# Substitutions in a nanobody directed at L-malyl-CoA lyase

The target is L-malyl-CoA/beta-methylmalyl-CoA lyase (citE1) from Haloarcula marismortui.

Target sequence: MTRLCRTFQTAPAAIPNDNSAKFLVSGLTSKGFQAPDWLVPDIEDGTAPSMKDEAVDNIIEHIPDHADDFAGDILPRVEWAYDDANARERGIEQVTRLAEAVGEELDGFVFPKVGRLDDVRDAAGVIADAERDAGLPEGTLEMAIILETAPGRSDLREICQYATDSRLSGLVFGPVDYTAELGGRTLDGERPRWDGLLEALSNETSAADIVAIGGPFDQLFHERAGVTYYNAEGYADQVAYEATIGIDGSWSLHPKQTEQANRIHMPTVEEMERDLHKIESFNEAKREGTGAVVVDGQMVDEATYKNFANTVKTVRAIDETHPAQTEAYYDDDLLARARDVELIFG

Starting nanobody, numbered sequentially along the chain: QVQLVESGGGMVQPGGSLRLSCAASGFTFSSYEMSWVRRAPGKGPEWVSTISSSGGSTSYADSVKGRFTISRDNAKNTLYLQMNSLKPEDTALYYCARGFKTYYSGRLHYGMDVWGQGTQVTVSS

Modelled complex:
């Protein structure tokens, strides 16, 4: 795994409230399993049109106060659309202002509504120009895009191939805008199923060694007899499905969703015990001069070893960024084994 | 571990009174709005009352207005429901619930994310 992103948490960078930065600051100060791997201060759809300038101001004001204490990455979502020159112009200004003011504290930007590969290259160029103007080293700021247009979907493979030697590090699925662009409908409250798109996304991002992130889960609440309550089961089901098909991370609309997704994307204790045992047994056999071994009825050779090593690499990536999470999730002995085991094949 | 534990339920005659308590632990109680919700036999949940984090603002379902009073003691991490003039239709399992807020699609959304096990209130002659 080349980049950790179990959770992609959007937070509006401004809301119509006396404390307009309330949700931005809540995200920046998140703790424990509510701390996302990627915090996305949202200037775009999460912030009202009249408040876009205030959203940028809030990011500039609050990021420096919190960035050193925030363990994850911070990637604002700016305005953009492949087919809207005014949105592109506002996005260029937002990237430019943010890179100049807080570019050393940011990890990159998220671009919504991208089109074909040429549009993705244009967005990357906006970041490159902003780096130069702000005096930042080339490649300081990463890019993630939201795959939510028909042209973007059509160029998915080409966009991922471009990522292999560019600042593009992740693709995020945007089901609402995608459905609308295709003329899709919701019938009887049933959400469109995009399983084929998600499988393609997982495949093409894996081929390019970048992250794939699922779309938001906006059925936030159950409502029955005048009572609204959090839909934990629905979100957990979506995140579990994404994890089973190889999607690296999940979109979160709130720290509660972030906590669920962070935990679901953790290797389980059972998976860790299993995979560590096979790695440790193979390493011992290798020291004794055998090149393959049967462990619990399974041949462990170089090819199968790499599958088990991925579990350890994932835990190590989480542990490096969020040691409080791994220390709470795994017992001391198991975590020490994961930290210490030699990964002969990788 | 976030936990809510209700108490104070029991059997009472119509016209009687009961006071329910909810002990909260594992979170900063004074930062959250809190609610009472009830579930009558064979029915879905019904919202009863909500109180703001400071205790300065309260709201009630029409069916309980004037009879029930919600309150909180932030120093003791405890939520209360004083129930007066009880009627047979108030018979239910009463739950304490923690408020959950999020901002999405240009709106502030409110719901509940943590529930207790409930305390039974039975009003019968």
């Amino acid at each position: 795994m080349t980049r950790l992103c179990r959770t992609f948490q959007t937070a509006p960078a401004a809301i119509p409230n006396d404390n307009s930065a309330k949700f931005l600051v809540s995200g920046l100060t998140s703790k424990g399993f509510q701390a996302p791997d990627w915090l996305v201060p949202d200037i775009e759809d999460g912030t009202a049109p009249s408040m876009k300038d205030e959203a940028v101001d809030n990011i500039i004001e609050h990021i420096p106060d919190h960035a050193d204490d925030f363990a994850g990455d911070i990637l604002p979502r700016v305005e953009w659309a492949y087919d809207d020159a005014n949105a592109r112009e506002r996005g260029i200004e937002q990237v430019t202002r943010l890179a100049e003011a807080v570019g050393e504290e940011l990890d990159g930007f998220v671009f919504p509504k991208v089109g074909r590969l040429d549009d993705v290259r244009d967005a990357a160029g906006v970041i490159a120009d902003a780096e130069r103007d702000a005096g930042l080293p080339e490649g300081t700021l990463e890019m993630a895009i939201i795959l939510e247009t028909a042209p973007g979907r059509s160029d998915l493979r080409e966009i991922c191939q471009y990522a292999t030697d560019s600042r593009l590090s992740g693709l995020v699925f945007g089901p609402v805008d995608y459905t609308a662009e295709l003329g899709g409908r919701t019938l009887d409250g049933e959400r469109p199923r995009w399983d084929g798109l998600l499988e393609a996304l997982s495949n093409e991002t894996s081929a390019a060694d970048i992250v794939a992130i699922g779309g938001p889960f906006d059925q936030l609440f159950h409502e029955r007899a005048g009572v609204t309550y959090y839909n934990a089961e629905g979100y957990a089901d979506q995140v579990a499905y994404e994890a089973t098909i190889g999607i690296d991370g999940s979109w979160s609309l709130h720290p509660k969703q972030t906590e669920q997704a962070n935990r679901i994307h953790m290797p389980t204790v059972e998976e860790m015990e299993r995979d560590l045992h096979k790695i440790e047994s193979f390493n011992e056999a290798k020291r004794e001069g055998t090149g393959a071994v049967v462990v619990d009825g399974q041949m462990v050779d170089e090819a199968t070893y790499k599958n088990f090593a991925n579990t350890v690499k994932t835990v190590r990536a989480i542990d490096e960024t969020h040691p409080a999470q791994t220390e709470a999730y795994y017992d001391d002995d198991l975590l020490a084994r994961a930290r210490d085991v030699e990964l002969i094949f990788g | 571990q976030v936990q809510l534990v209700e108490s104070g339920g029991g059997m009472v005659q119509p016209g009687g009174s009961l006071r329910l308590s909810c002990a909260a632990s594992g979170f900063t109680f004074s930062s959250y709005e809190m609610s009472w919700v009830r579930r009558a036999p064979g029915k879905g949940p019904e919202w009863v009352s909500t109180i703001s984090s400071s205790g300065g603002s309260t709201s009630y379902a029409d069916s309980v207005k004037g009879r029930f009073t919600i309150s909180r003691d932030n120093a003791k991490n405890t939520l209360y429901l004083q129930m007066n003039s009880l009627k047979p239709e108030d018979t239910a399992l009463y739950y304490c619930a923690r408020g959950f807020k999020t901002y999405y699609s240009g709106r502030l959304h409110y719901g509940m994310d943590v529930w207790g096990q409930g305390t039974q209130v039975t009003v019968s002659s």

All structures and binding effects described here are computed rather than measured, and experiments might show otherwise.

## Step 1. Positions 108 and 113

The binder's CDR3 loop receives tyrosine in place of Leu108 and tryptophan in place of Asp113. Leu108 has no stable contact, whereas Asp113 rests against target Tyr230 and forms a salt bridge with target Lys256.

Predicted affinity falls sharply, and the starting design remains the parent sequence. The variant cannot be placed reliably on the target. Losing the charge pair is a plausible cause, although the substitutions are not separated.

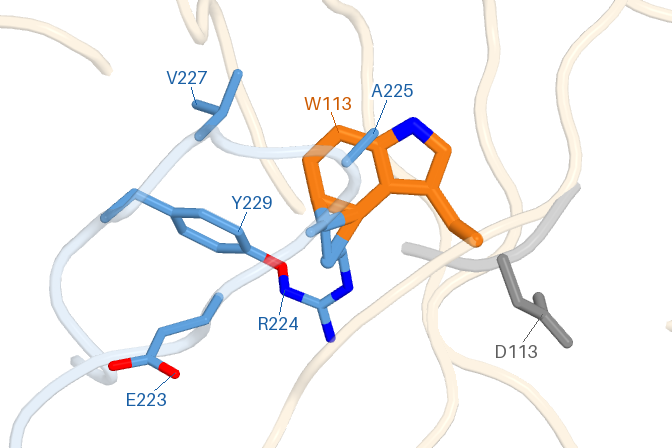
Tryptophan in place of Asp113 near target Arg224, Val227 and Tyr229, with the old binder overlaid on the new pose (old side chain gray, new orange, target residues blue). Here and below, any dashes link polar atoms that lie close in one sampled model; some don't hold up in repeat predictions, and the text doesn't count them.

## Step 2. Positions 104, 107 and 109

This step puts tryptophan in place of Tyr104, threonine in place of Arg107 and arginine in place of His109. Tyr104 touches target Asp218, Leu220 and Leu253, His109 touches target Phe221, and Arg107 has no regular partner.

Predicted binding is slightly improved, and all three substitutions are kept. Trp104 exchanges target Leu220 for Pro216, Arg109 retains Phe221, and Thr107 stays free. These contacts do not single out a cause.

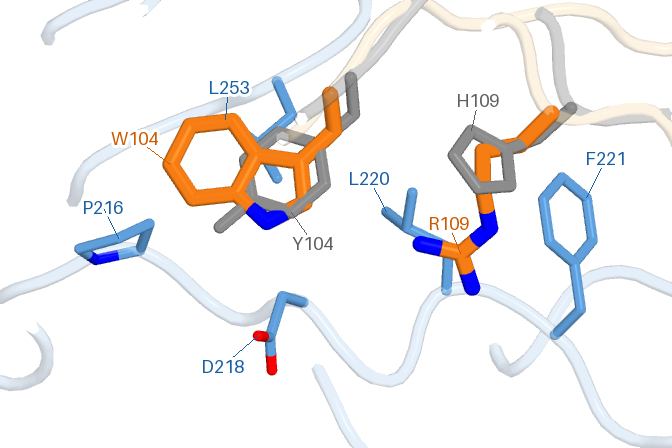
Tryptophan in place of Tyr104 and arginine in place of His109, with target Pro216, Asp218, Phe221 and Leu253.

## Step 3. Positions 104 and 105

Tyrosine returns in place of Trp104, which contacts target Pro216, Asp218 and Leu253, alongside histidine in place of the unengaged Ser105.

Predicted binding is essentially unchanged, so the parent sequence stands. Tyr104 keeps Asp218 and Leu253, while His105 only grazes target Asp45. Either aromatic residue appears adequate at 104.

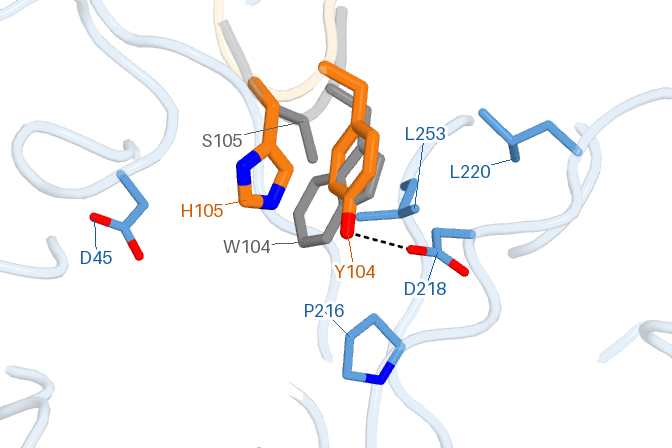
Tyrosine in place of Trp104 and histidine in place of Ser105, with target Asp45, Pro216, Asp218 and Leu253.

## Step 4. Positions 101 and 104

The binder takes glutamate in place of Lys101 and arginine in place of Trp104. Lys101 lies near the like-charged target Lys22 and makes a backbone hydrogen bond to target His254; Trp104 covers target Pro216, Asp218 and Leu253.

Computed binding stays about level, and neither substitution is retained. Glu101 and Arg104 form salt bridges with Lys22 and Asp218, respectively. Losing the hydrogen bond and some packing against target Phe221, Arg224 and Val227 may offset these gains.

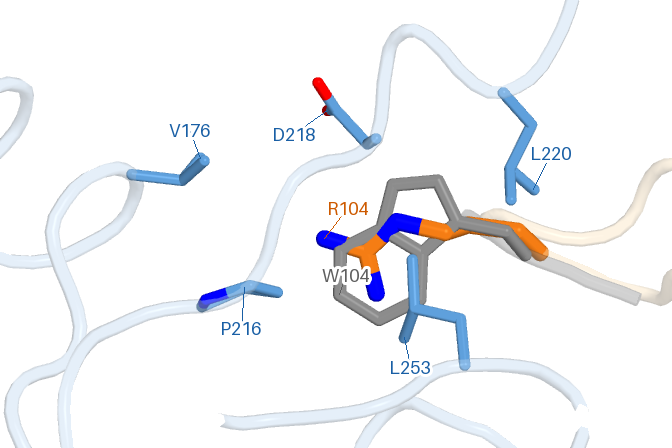
Arginine in place of Trp104, beside target Pro216, Asp218 and Leu253.

## Step 5. Positions 100, 102 and 110

The substitutions are tryptophan in place of Phe100, serine in place of Thr102 and glycine in place of Tyr110. Phe100 sits among target Phe221, Tyr230, His254 and Lys256. Thr102 meets target Phe221 and His254 and hydrogen-bonds to the Leu253 backbone, while Tyr110 brushes target Phe221 and Thr228.

The combination is predicted to diminish binding greatly and is discarded. No dependable bound structure emerges. Crowding at 100, lost packing at 102 or a looser backbone at 110 could each contribute.

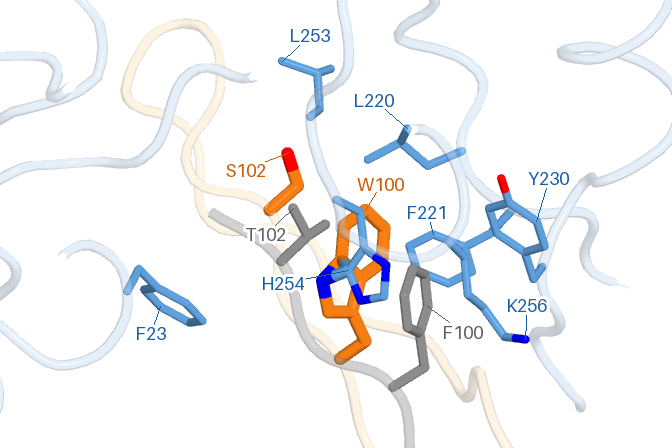
Tryptophan in place of Phe100 and serine in place of Thr102, among target Phe221, Tyr230, His254 and Lys256.

## Step 6. Positions 101, 104 and 105

Glutamate in place of Lys101 and tyrosine in place of Trp104 now accompany arginine in place of Ser105. Lys101 adjoins target Lys22 and His254, Trp104 meets target Pro216, Asp218 and Leu253, and Ser105 lacks a lasting contact.

Predicted affinity rises, and this variant becomes the parent sequence. Arg105 forms salt bridges with target Asp45 and Asp177, Glu101 pairs with Lys22 while preserving the His254 bond, and Tyr104 holds Asp218 and Leu253. Better charge matching is the likely reason, though no substitution is tested alone.

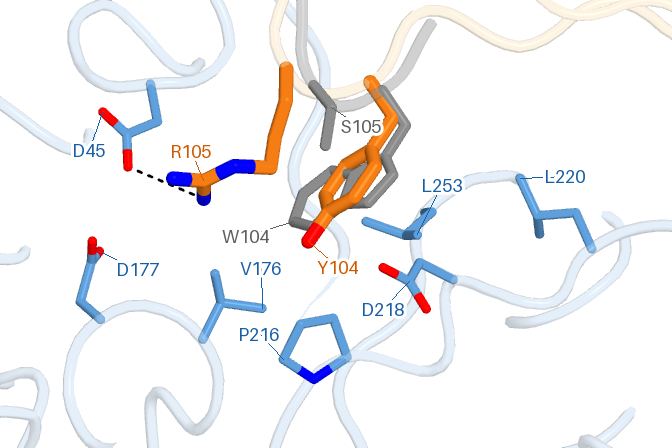
Tyrosine in place of Trp104 and arginine in place of Ser105, with target Asp45, Asp177, Asp218 and Leu253.

## Step 7. Positions 102 and 105

Tyrosine stands in place of Thr102, which now touches target Leu220 and His254, and serine in place of Arg105, the partner of target Asp45 and Asp177.

Computed binding goes down, and the parent sequence is kept. Tyr102 adds target Phe221, but Ser105 holds nothing steadily. The extra packing apparently cannot replace the salt bridges.

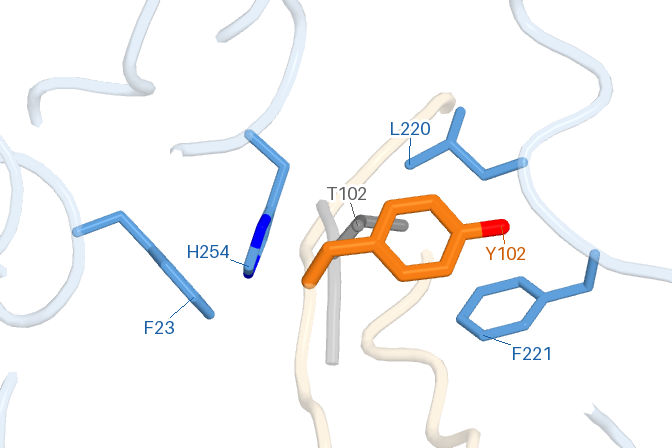
Tyrosine in place of Thr102, near target Leu220, Phe221 and His254.

## Step 8. Positions 102, 105 and 107

This variant has tryptophan in place of Thr102, serine in place of Arg105 and lysine in place of the unengaged Thr107. Thr102 lies against target Leu220 and His254, and Arg105 bridges the target aspartates.

Predicted binding is reduced, and the variant is dropped. Trp102 adds target Phe221, while Ser105 and Lys107 find no partner. Binder Arg109 loses Phe221, and binder Met112 loses its backbone bond with target Tyr230. Both the missing arginine and the bulk at 102 may matter.

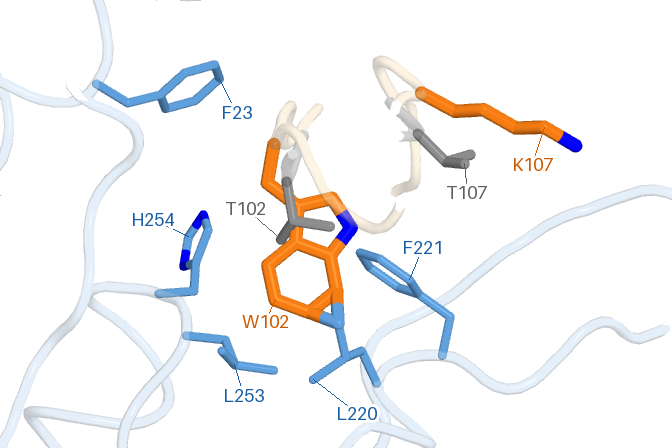
Tryptophan in place of Thr102 and lysine in place of Thr107, with target Leu220, Phe221 and His254.

## Step 9. Positions 101, 105 and 106

The loop receives lysine in place of Glu101, glycine in place of Arg105 and serine in place of Gly106. Glu101 engages target Lys22 and His254, Arg105 engages target Asp45 and Asp177, and Gly106 is free.

Predicted affinity falls, leaving the parent sequence as it was. Ser106 gains a backbone hydrogen bond with Asp45 and touches target Ala48, but Lys101 and Gly105 make only glancing contacts. The lost salt bridges probably outweigh the additions.

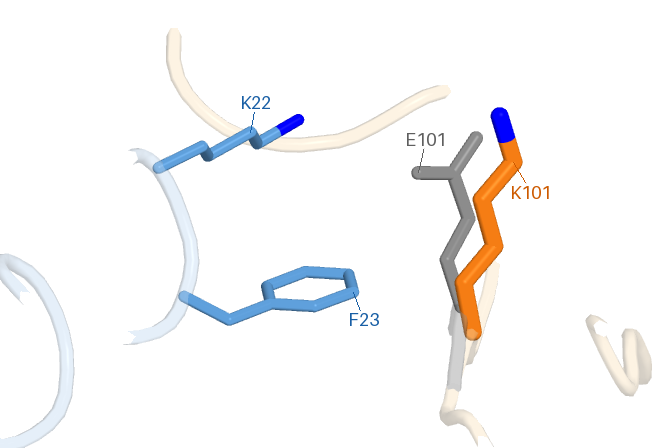
Lysine in place of Glu101, beside target Lys22 and Phe23.

## Step 10. Positions 53, 101 and 102

Tyrosine in place of Ser53, an unengaged CDR2 residue, joins threonine in place of Glu101 and valine in place of Thr102. Glu101 bonds with target Lys22 and His254, and Thr102 touches target Leu220 and His254.

Together they are predicted to boost binding, and all are carried forward. Val102 keeps threonine's contacts, Tyr53 grazes Lys22, and Thr101 skims target Phe23 and His254. Valine may suit the nonpolar Leu220 better, but the contacts do not clearly explain the gain. The Lys22 salt bridge seems dispensable.

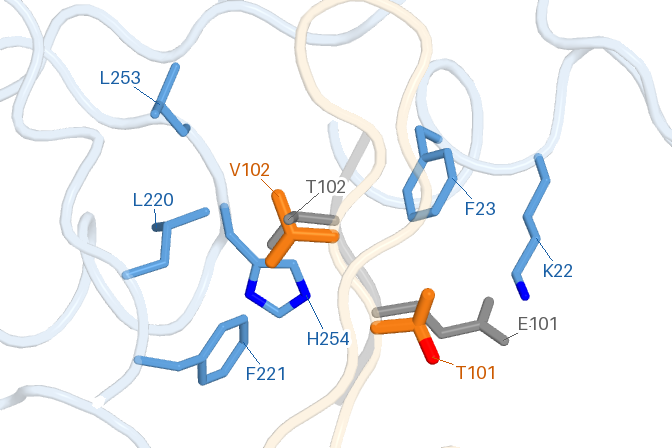
Valine in place of Thr102 and threonine in place of Glu101, with target Lys22, Phe23, Leu220 and His254.

## Step 11. Positions 11 and 108

The binder takes leucine in place of framework Met11 and tyrosine in place of Leu108. Neither original residue contacts the target consistently.

Predicted binding is about the same, and neither is adopted. Leu11 stays unengaged, while Tyr108 lies on target Ile15 and Pro16 and hydrogen-bonds to the latter's backbone, without evident benefit. Its tolerance here points to tryptophan in place of Asp113 as the likelier problem in step 1.

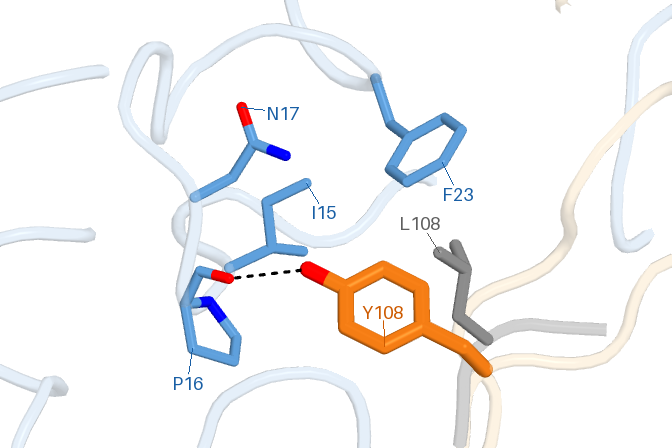
Tyrosine in place of Leu108, near target Ile15, Pro16 and Phe23.

## Step 12. Position 112

The only substitution is leucine in place of Met112, a CDR3 residue that touches target Val227 and shares backbone hydrogen bonds with target Thr228 and Tyr230.

Computed binding hardly moves, so methionine stays. Leu112 contacts target Tyr229 instead of Val227 and preserves the backbone bonds, which may matter more than the choice of hydrophobic side chain.

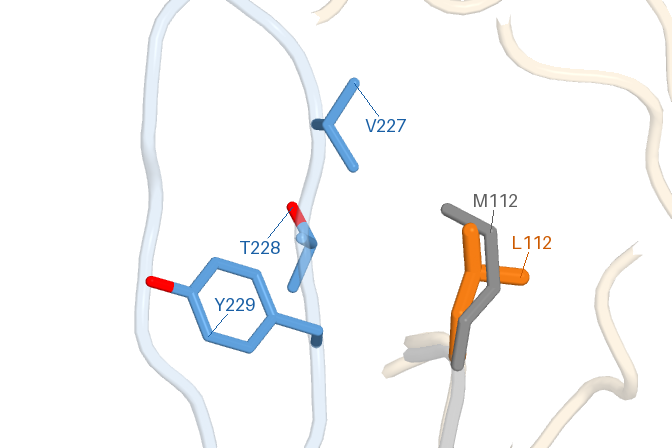
Leucine in place of Met112, alongside target Val227, Thr228 and Tyr229.

## Step 13. Positions 53, 108 and 111

This step puts serine in place of Tyr53, tyrosine in place of the unengaged Leu108 and alanine in place of Gly111. Tyr53 lightly touches target Lys22, and Gly111 just reaches target Phe221 and Thr228.

Predicted affinity falls steeply, and the variant is rejected. Ser53 is free, Tyr108 meets target Ile15 and Phe23, and Ala111 rests against Phe221 and Thr228. Since Ser53 and Tyr108 are tolerated in earlier designs, suspicion falls on alanine, whose methyl group may crowd the interface or restrict the backbone. Losing Tyr53 could also contribute.

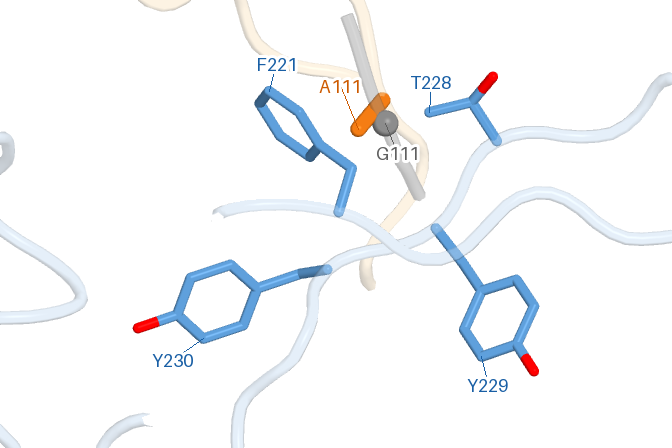
Alanine in place of Gly111, with target Phe221, Thr228, Tyr229 and Tyr230.

## Step 14. Position 84

The framework receives aspartate in place of Asn84, which lies away from the target.

Predicted binding is effectively unchanged, and the parent sequence is retained. Asp84 is equally remote, which probably explains the result despite some shifted contacts elsewhere.

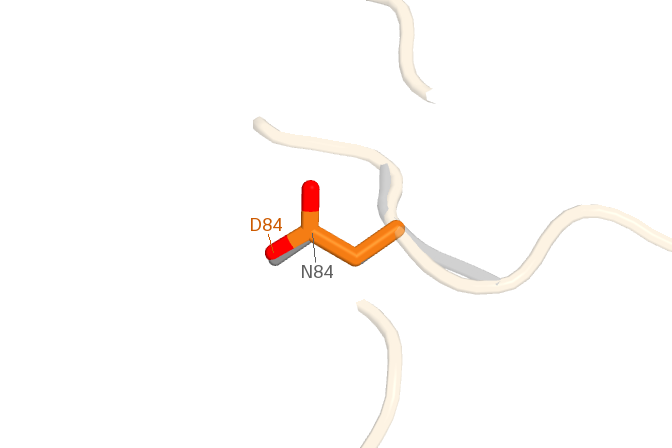
Aspartate in place of Asn84, with the old binder overlaid on the new pose and no target residue close enough to draw.

## What the predictions favor

The best design combines steps 2, 6 and 10. Its predicted binding is greatly improved over the start, and its interface is modelled with moderate confidence.

Final sequence: QVQLVESGGGMVQPGGSLRLSCAASGFTFSSYEMSWVRRAPGKGPEWVSTISYSGGSTSYADSVKGRFTISRDNAKNTLYLQMNSLKPEDTALYYCARGFTVYYRGTLRYGMDVWGQGTQVTVSS

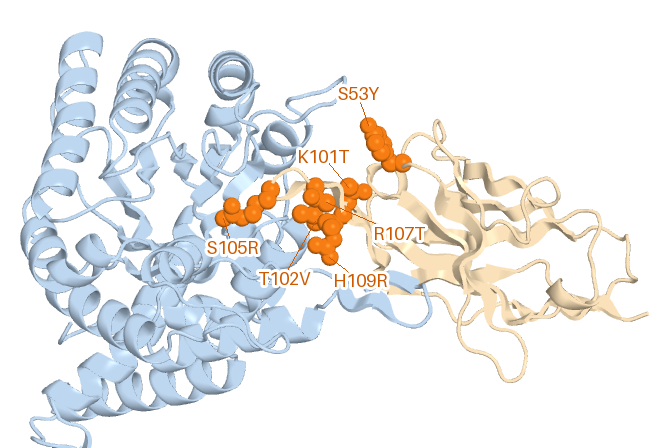
The final complex, with the target pale blue, the binder pale orange and side chains that differ from the start as orange spheres.

CDR3 carries most of the interface, helped by framework Pro45 and Trp115 at target Val227. The predictions favor retaining its aromatic residues: Phe100 against target Phe221, Tyr230 and His254, and tyrosine or tryptophan at 104 against target Asp218 and Leu253. Tyr103, never varied, covers target Pro12, Ile15, Pro16 and Phe23. Compact valine or threonine suits position 102, and either methionine or leucine at 112 supports backbone pairing with the target strand.

Among charged residues, the predictions favor Asp113 opposite target Lys256 and Arg105 near target Asp45 and Asp177. Every variant that removes this arginine has lower predicted affinity, although its salt bridges vary between models and the final structure shows only packing against target Val176.

The substitutions to avoid, each implicated only in combination, are tryptophan at 100 or 113, large aromatics or serine at 102, glycine at 110 and alanine at 111.